# Substitutions in a nanobody designed against a YodC family protein

The target was a bacterial YodC family protein.

Target sequence: MYTRENQFNVGDIVRLKSGGPDMTVQSVEKSSTGLAIDAPREFNGYYICQWFAGKKLEKGRFPEESLESVNK

Starting nanobody, numbered sequentially along the chain: QVQLVESGGGLVQPGGSLRLSCVASGFTDSSDIVSETGWFRQAPGKEREGLSRIDNRPDGTTSYSDSVKGRFTISRDNAKNTVYLQMNSLKPEDTAVYYCARFEFDTTSSKEYVYWGQGTQVTVSS

This is the structural model for those sequences.
Amino acid sequence: MYTRENQFNVGDIVRLKSGGPDMTVQSVEKSSTGLAIDAPREFNGYYICQWFAGKKLEKGRFPEESLESVNK
Amino acid sequence: QVQLVESGGGLVQPGGSLRLSCVASGFTDSSDIVSETGWFRQAPGKEREGLSRIDNRPDGTTSYSDSVKGRFTISRDNAKNTVYLQMNSLKPEDTAVYYCARFEFDTTSSKEYVYWGQGTQVTVSS
Repeated sequence: MYTRENQFNVGDIVRLKSGGPDMTVQSVEKSSTGLAIDAPREFNGYYICQWFAGKKLEKGRFPEESLESVNK
Repeated sequence: QVQLVESGGGLVQPGGSLRLSCVASGFTDSSDIVSETGWFRQAPGKEREGLSRIDNRPDGTTSYSDSVKGRFTISRDNAKNTVYLQMNSLKPEDTAVYYCARFEFDTTSSKEYVYWGQGTQVTVSS
């Protein structure tokens, strides 16, 4: 299991490198780093992001590699 | 009501194999919850020992303790909400009660939860 640092933070605006809407990072996903019951958790390479499709709030899980920052 | 139920334990000769199952029921799927399943064991008079863990993500990662690496394999069947532990090349020192545990991390609150099964006995007799 590898510990990695997240590139984006909660509240950052991102988008898929392939296109699509601007999204807000809702959460940085963390996974266990060891086998002990109380093993600490670290960033696992994924984000939960939100965006609006019209008035409908959508949510998705995205690997860091698919995302890029959006300057506003 | 959440529940984990282990099965597949029993008596086996050294060098033999067993496959344990951990069936999860009552858990709510949510993109806000990161879940993992781990296998643990506890022999009489010893502390509970972590053996293997699998991430519930579609590309789920696995990890193993040095004591079981190469002999035990964790896997999952998402359609059945079941996690397996395939145990090969069993030794008398593998004798213990085996437990599955489900670890949930709520990404919105950063709180963690652990749920345990009741355990299944594995006995490797010489």

Every structure and outcome described here was predicted by computation, and none was measured in the laboratory.

## Around target residues Ser32 to Arg41

The first candidate carried F103P in CDR3, and its predicted effect was negative. The binder's Phe103 had rested against target Ile37, whereas the proline variant could not be placed reliably on the target. Proline has no aromatic ring and restricts the backbone, so either lost packing or a changed loop shape could have been responsible.

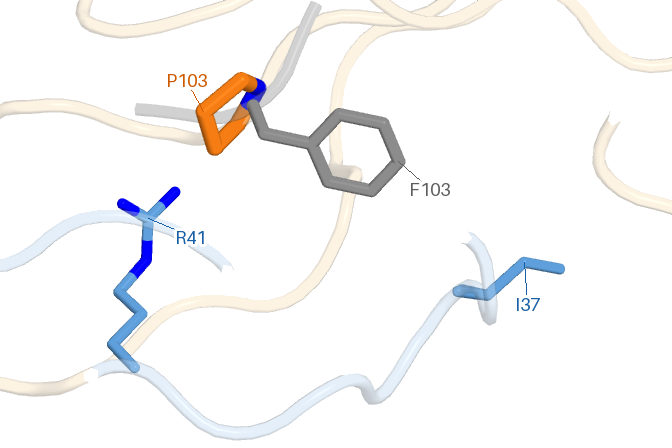
F103P near target Ile37 and Arg41, overlaid on the earlier design's pose, with the old side chain gray, the new one orange and target residues blue. Only one of the repeated predictions is pictured each time, with dashes for its possible hydrogen bonds; the discussion ignores those that don't recur across predictions.

Combining R53A and R57E in CDR2 brought a large predicted loss. The binder's Arg53 had packed against target Ser32 and hydrogen-bonded to both that serine and the backbone of Ala36. Binder Arg57 had lain against target Arg61 despite their shared positive charge. No dependable binding arrangement emerged, and the loss could not be divided between the two substitutions.

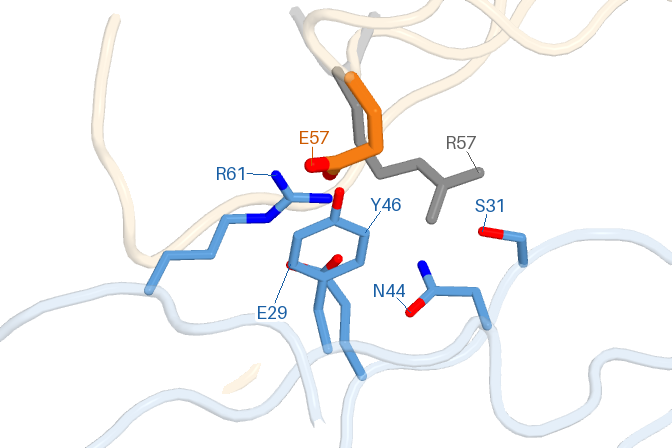
R57E, overlaid on the earlier design's pose, with target Glu29, Tyr46 and Arg61.

With R53H alone, computed binding went down. The variant's position on the target was uncertain, but histidine is shorter than arginine and usually neutral, so it probably could not reproduce the hydrogen bonds to target Ser32 and Ala36.

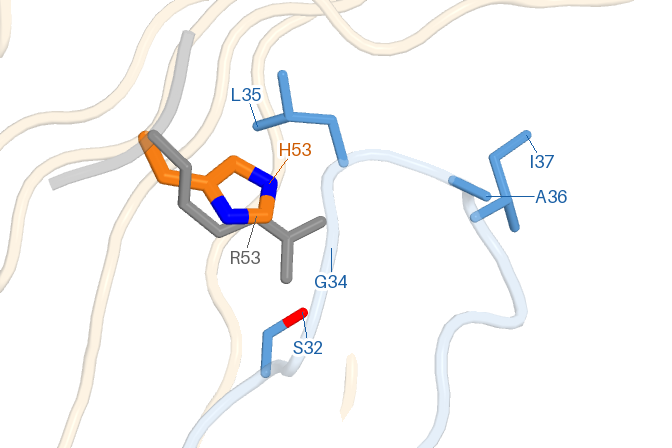
R53H beside target Ser32 and the loop from Gly34 to Ile37.

Next came P58D in CDR2 with E112Q in CDR3, and predicted affinity was higher. Binder position 58 made no lasting target contact before or after. At binder position 112, glutamate had packed against target Arg41 and formed a salt bridge with it, while glutamine hydrogen-bonded to both Arg41 and the backbone of target Ile37. An amide can donate as well as accept hydrogen bonds, which may have suited this spot.

Elsewhere, binder Thr107 lost its hydrogen bond to target Ser27, and binder Arg53 came near the like-charged target Arg41. This comparison could not credit either substitution alone, and both were carried forward in the running best.

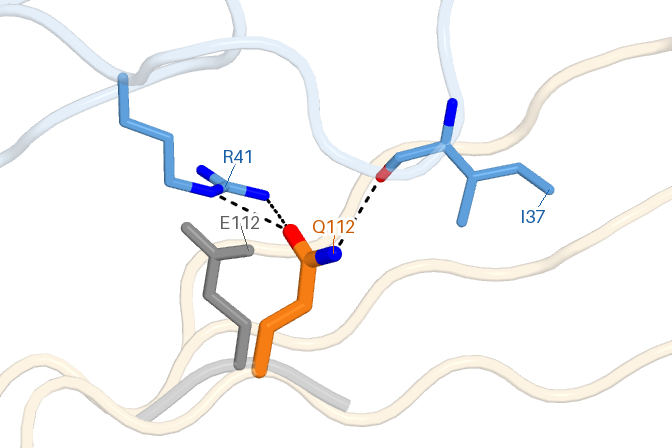
E112Q with target Ile37 and Arg41.

On that background, R53H together with D59E lowered predicted affinity sharply. Binder Asp59 had only grazed target Tyr46 in the running best, while binder Arg53 had still bonded to target Ser32 and Ala36. The variant gave no trustworthy complex. The drop exceeded that for R53H alone, but the background had also changed, so the difference could not be assigned to D59E.

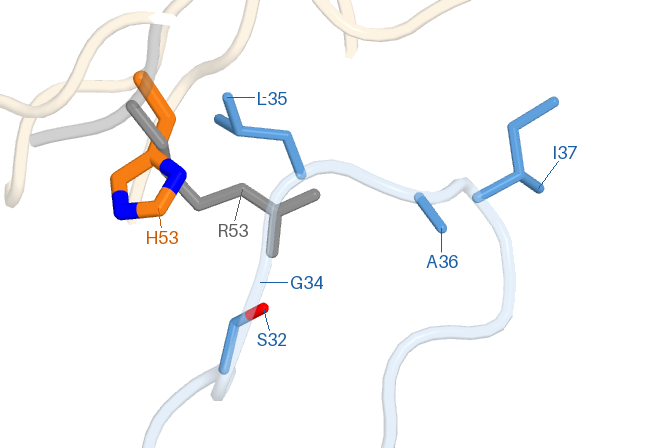
R53H with target Ser32, Leu35 and Ala36.

The pair R53Y and R57W had a strongly negative predicted effect, and its placement was unresolved. In the running best, binder Arg57 had formed a salt bridge with target Glu29 as well as lying against target Arg61. Aromatic rings offer bulk, but lack arginine's charge, flexibility and array of hydrogen-bond donors, so size alone was apparently not enough.

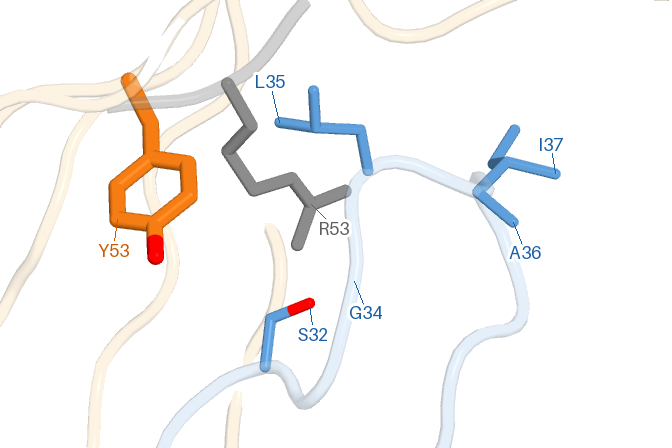
R53Y near target Ser32 and residues Gly34 to Ile37.

For R53T, computed binding fell steeply, again without a reliable model of the complex. Threonine can form hydrogen bonds, but its short, branched side chain probably could not span the distance to target Ser32 and Ala36. Like the other replacements at binder position 53, it suggested a need for both the reach and the polar tip of arginine.

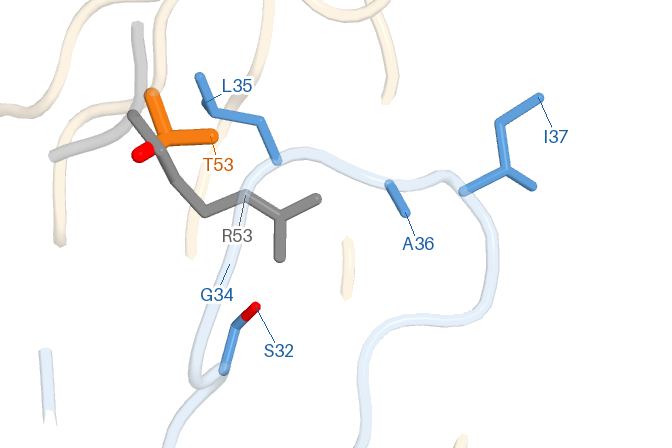
R53T facing target Ser32, Gly34, Leu35, Ala36 and Ile37.

The substitution Q112Y gave a predicted loss. Tyrosine packed against target Arg41 but made neither of glutamine's hydrogen bonds, and binder Phe103 lost its contact with target Ile37. Binder Arg53 picked up a bond to the backbone of target Gly34 and packing against Leu35, which apparently did not compensate.

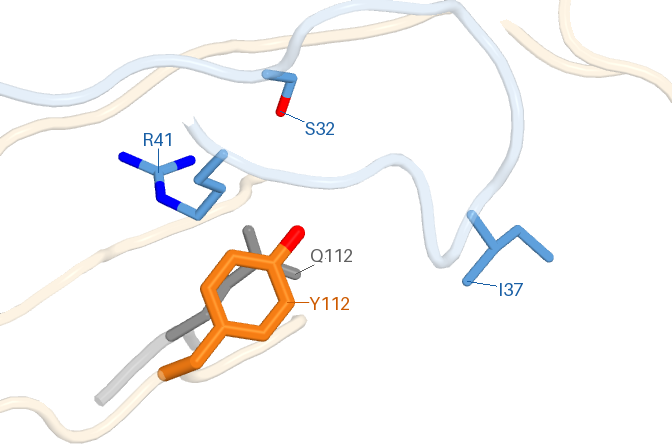
Q112Y among target Ser32, Ile37 and Arg41.

## The polar and charged residues of the target strands

Introducing T108R in CDR3 raised predicted affinity, and this candidate became the running best. Both threonine and arginine merely brushed target Gln26, so direct contacts did not explain the gain. The neighboring binder residue Thr107, however, regained its hydrogen bond to target Ser27 and packed against target Glu29, suggesting an indirect effect on how the loop sat.

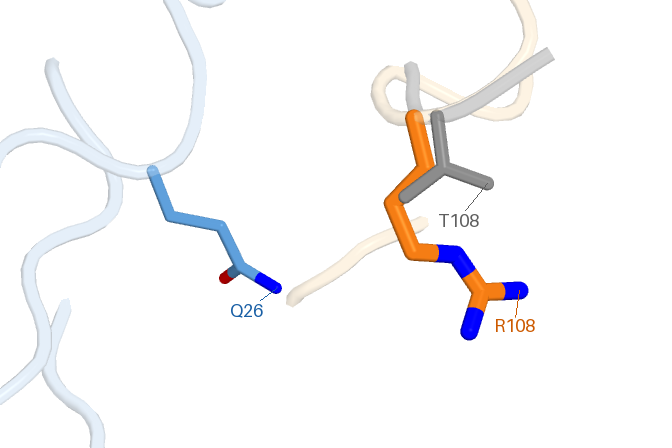
T108R beside target Gln26.

When D32R in CDR1 was combined with Q112G, predicted affinity was far lower. Binder Asp32 had formed a salt bridge with target Lys59, and reversing its charge would be expected to turn attraction into repulsion. Glycine, meanwhile, removed the amide that had bonded to target Ile37 and Arg41. With no credible bound structure, either or both could have mattered.

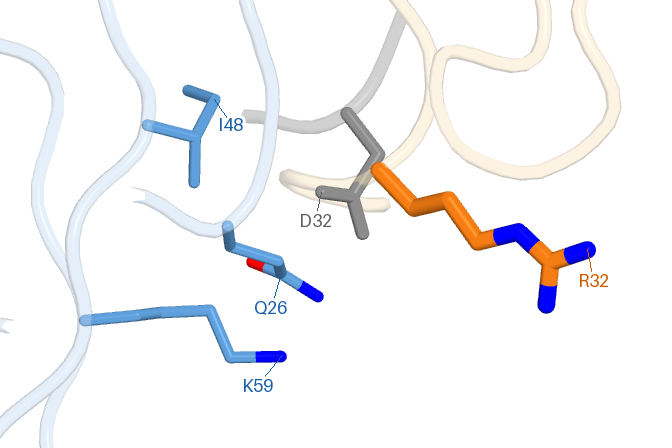
D32R with target Gln26, Ile48 and Lys59.

The single substitution R57G caused a large predicted loss. Glycine kept neither the salt bridge to target Glu29 nor the packing against target Arg61. Hydrogen bonds also disappeared between binder Arg53 and the target Leu35 backbone, and between binder Thr107 and target Ser27. The contacts of binder Arg57 thus seemed to outweigh the cost of a nearby positive charge, although glycine may also have loosened CDR2.

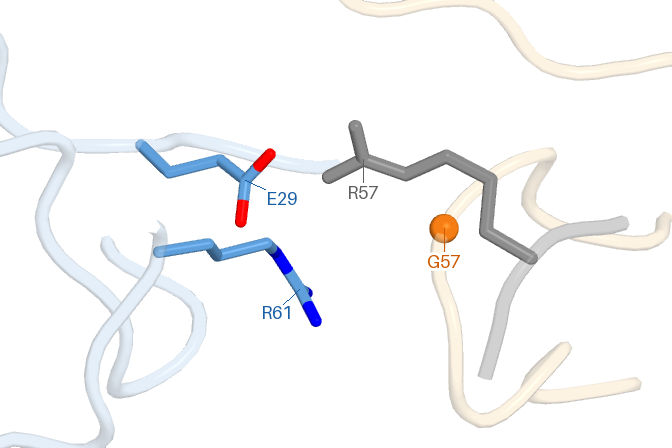
R57G near target Glu29 and Arg61.

Computed binding went down with E36D in CDR1. Aspartate preserved the salt bridge to target Arg41 but, being one carbon shorter, missed glutamate's hydrogen bond to the backbone of target Ser32. Binder Arg53 also stopped packing against that serine and switched a backbone bond from target Leu35 to Gly34. Length appeared to matter here even when charge was conserved.

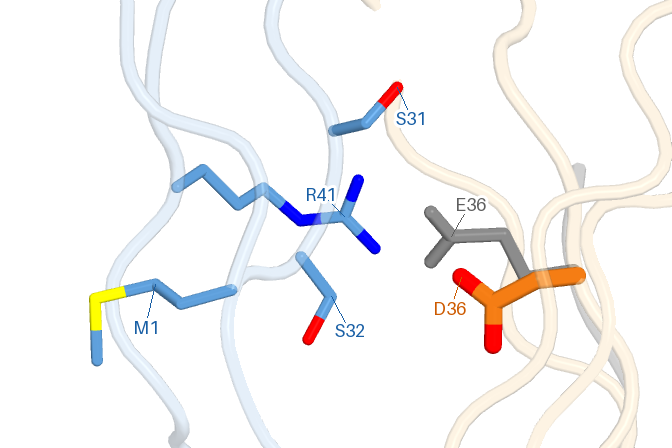
E36D with target Ser31, Ser32 and Arg41.

A candidate bearing S31T and E36G, both in CDR1, had much lower predicted affinity. Binder Ser31 had only skimmed target Glu29, Ile48 and Lys59, and threonine now packed against Lys59. Glycine at binder position 36 gave up the links to target Ser32 and Arg41, while binder Arg53 lost its packing on Ser32 and its bonds to the target backbone at Leu35 and Ala36. Those losses made E36G the likelier cause, though it was not tested alone.

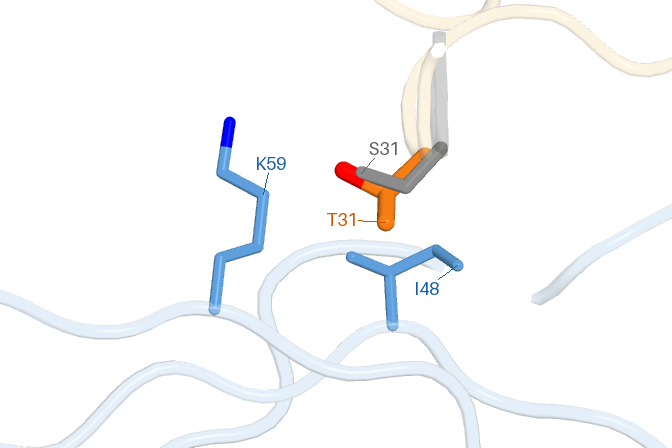
S31T beside target Ile48 and Lys59.

Pairing E36D with T107N had a negative predicted effect. In CDR3, asparagine stayed against target Glu29 and exchanged the hydrogen bond to target Ser27 for one to the backbone of target Lys30. Binder Asp36 again missed the target Ser32 backbone, with the same rearrangement of binder Arg53. Since E36D alone had fared similarly, there was no clear sign of what asparagine contributed.

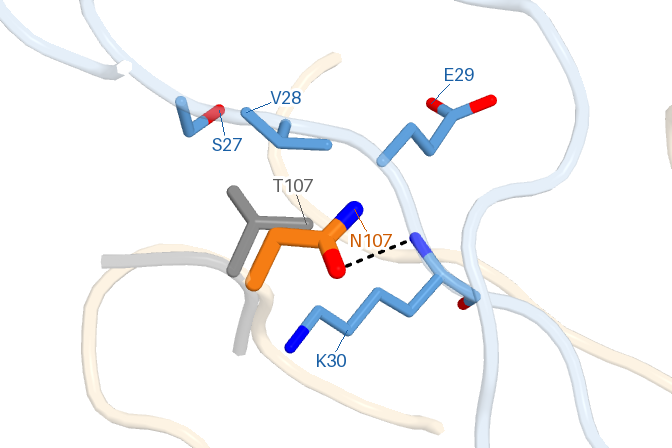
T107N along target Ser27, Val28, Glu29 and Lys30.

Predicted affinity was lower with D58G. In the running best, binder Asp58 had by then formed a salt bridge with target Arg61, while also sitting near the negative charge of target Glu29. Glycine made no persistent contact, and binder Thr107 lost its hold on target Ser27 and Glu29. The salt bridge plausibly outweighed the repulsion, though added backbone flexibility could also have contributed to the loss.

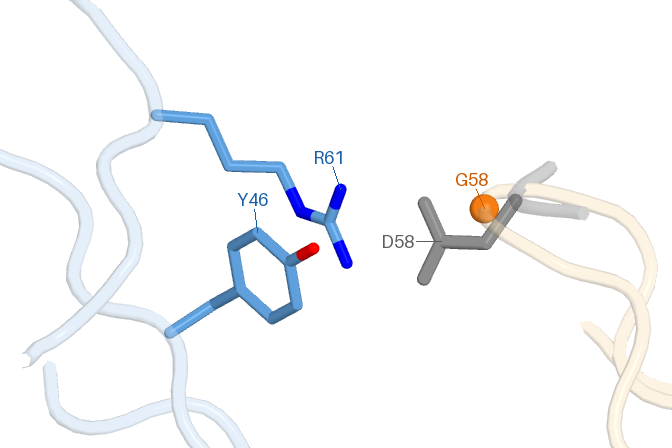
D58G with target Tyr46 and Arg61.

Q112E restored the starting residue at that position, and computed binding went down. Glutamate recovered its salt bridge and packing with target Arg41 but lost the hydrogen bond to the target Ile37 backbone. Binder Arg53 moved a backbone bond from target Leu35 to Gly34, and binder Phe105 gained contact with target Lys30. This candidate isolated a preference for glutamine, the only residue tried here that was modelled bonding to the Ile37 backbone. A well-placed neutral amide could apparently be worth more than an opposite charge.

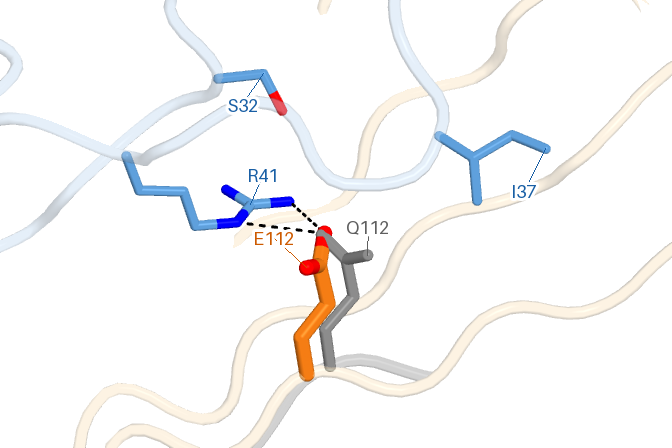
Q112E near target Ser32, Ile37 and Arg41.

T107S left predicted affinity essentially unchanged, and the running best kept its threonine. Binder Thr107 had bonded to target Ser27 and packed against Glu29, whereas serine made only glancing contact with the target from Ser27 to Lys30. The threonine's contacts, which had come and gone across other candidates, probably contributed little by themselves.

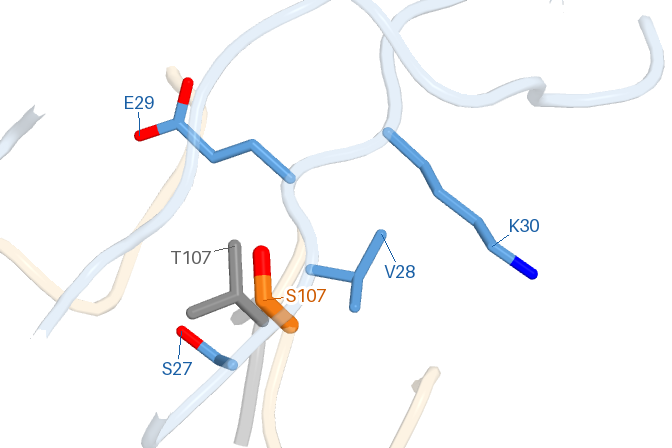
T107S beside the target stretch from Ser27 to Lys30.

With S31I in CDR1, computed binding rose sharply, giving a new running best. Where serine had hardly reached the target, isoleucine packed against target Ile48, Lys59, Gly60 and Arg61. Lysine and arginine have long hydrocarbon stems beneath their charged tips, and together with Ile48 these probably offered a nonpolar patch that isoleucine could bury. Binder Asp32 also gained a hydrogen bond to target Gln26, while binder Arg108 came close to the like-charged target Lys59.

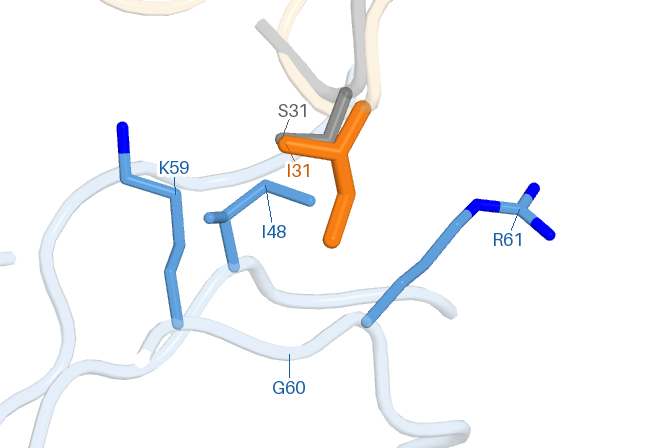
S31I with target Ile48, Lys59, Gly60 and Arg61.

## The interface as a whole

The best design overall carried S31I, P58D, T108R and E112Q. Its predicted affinity was far higher than that of the starting nanobody, and its interface was modelled with confidence.

Final sequence: QVQLVESGGGLVQPGGSLRLSCVASGFTDSIDIVSETGWFRQAPGKEREGLSRIDNRDDGTTSYSDSVKGRFTISRDNAKNTVYLQMNSLKPEDTAVYYCARFEFDTRSSKQYVYWGQGTQVTVSS

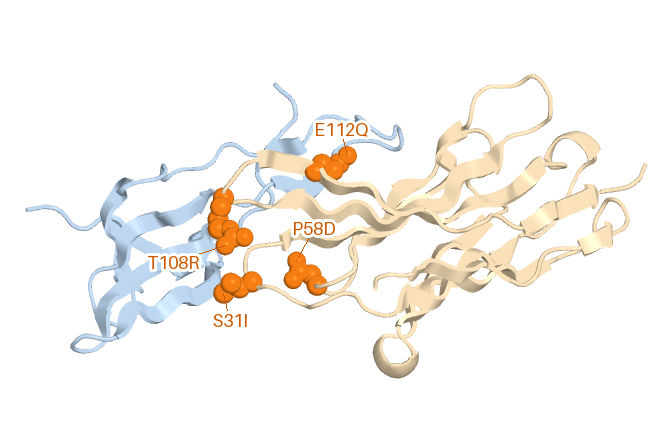
The final complex, with the target pale blue, the binder pale orange and side chains that differ from the start as orange spheres.

Around the target segment from Ser32 to Arg41, the predictions favored long polar side chains able to reach the backbone: the binder's Arg53, Glu36 and Gln112. Aromatic residues accompanied them, with binder Phe40, Phe103 and Trp116 against target Ile37 and binder Phe105 against target Arg41, although only Phe103 was varied.

On the target strands, the predictions favored a hydrophobic isoleucine at binder position 31, with complementary charges nearby. Binder Arg57 paired with target Glu29, binder Asp58 with target Arg61, and binder Asp32 with target Lys59, though that last pair was never tested in isolation. Arginine was preferred to threonine at binder position 108 for reasons the contacts left unclear, and position 107 accepted threonine or serine.

The predictions argued against replacing binder Arg53, shortening Glu36, exchanging Gln112 for glutamate or tyrosine, and putting glycine or proline in place of a side chain that gripped the target.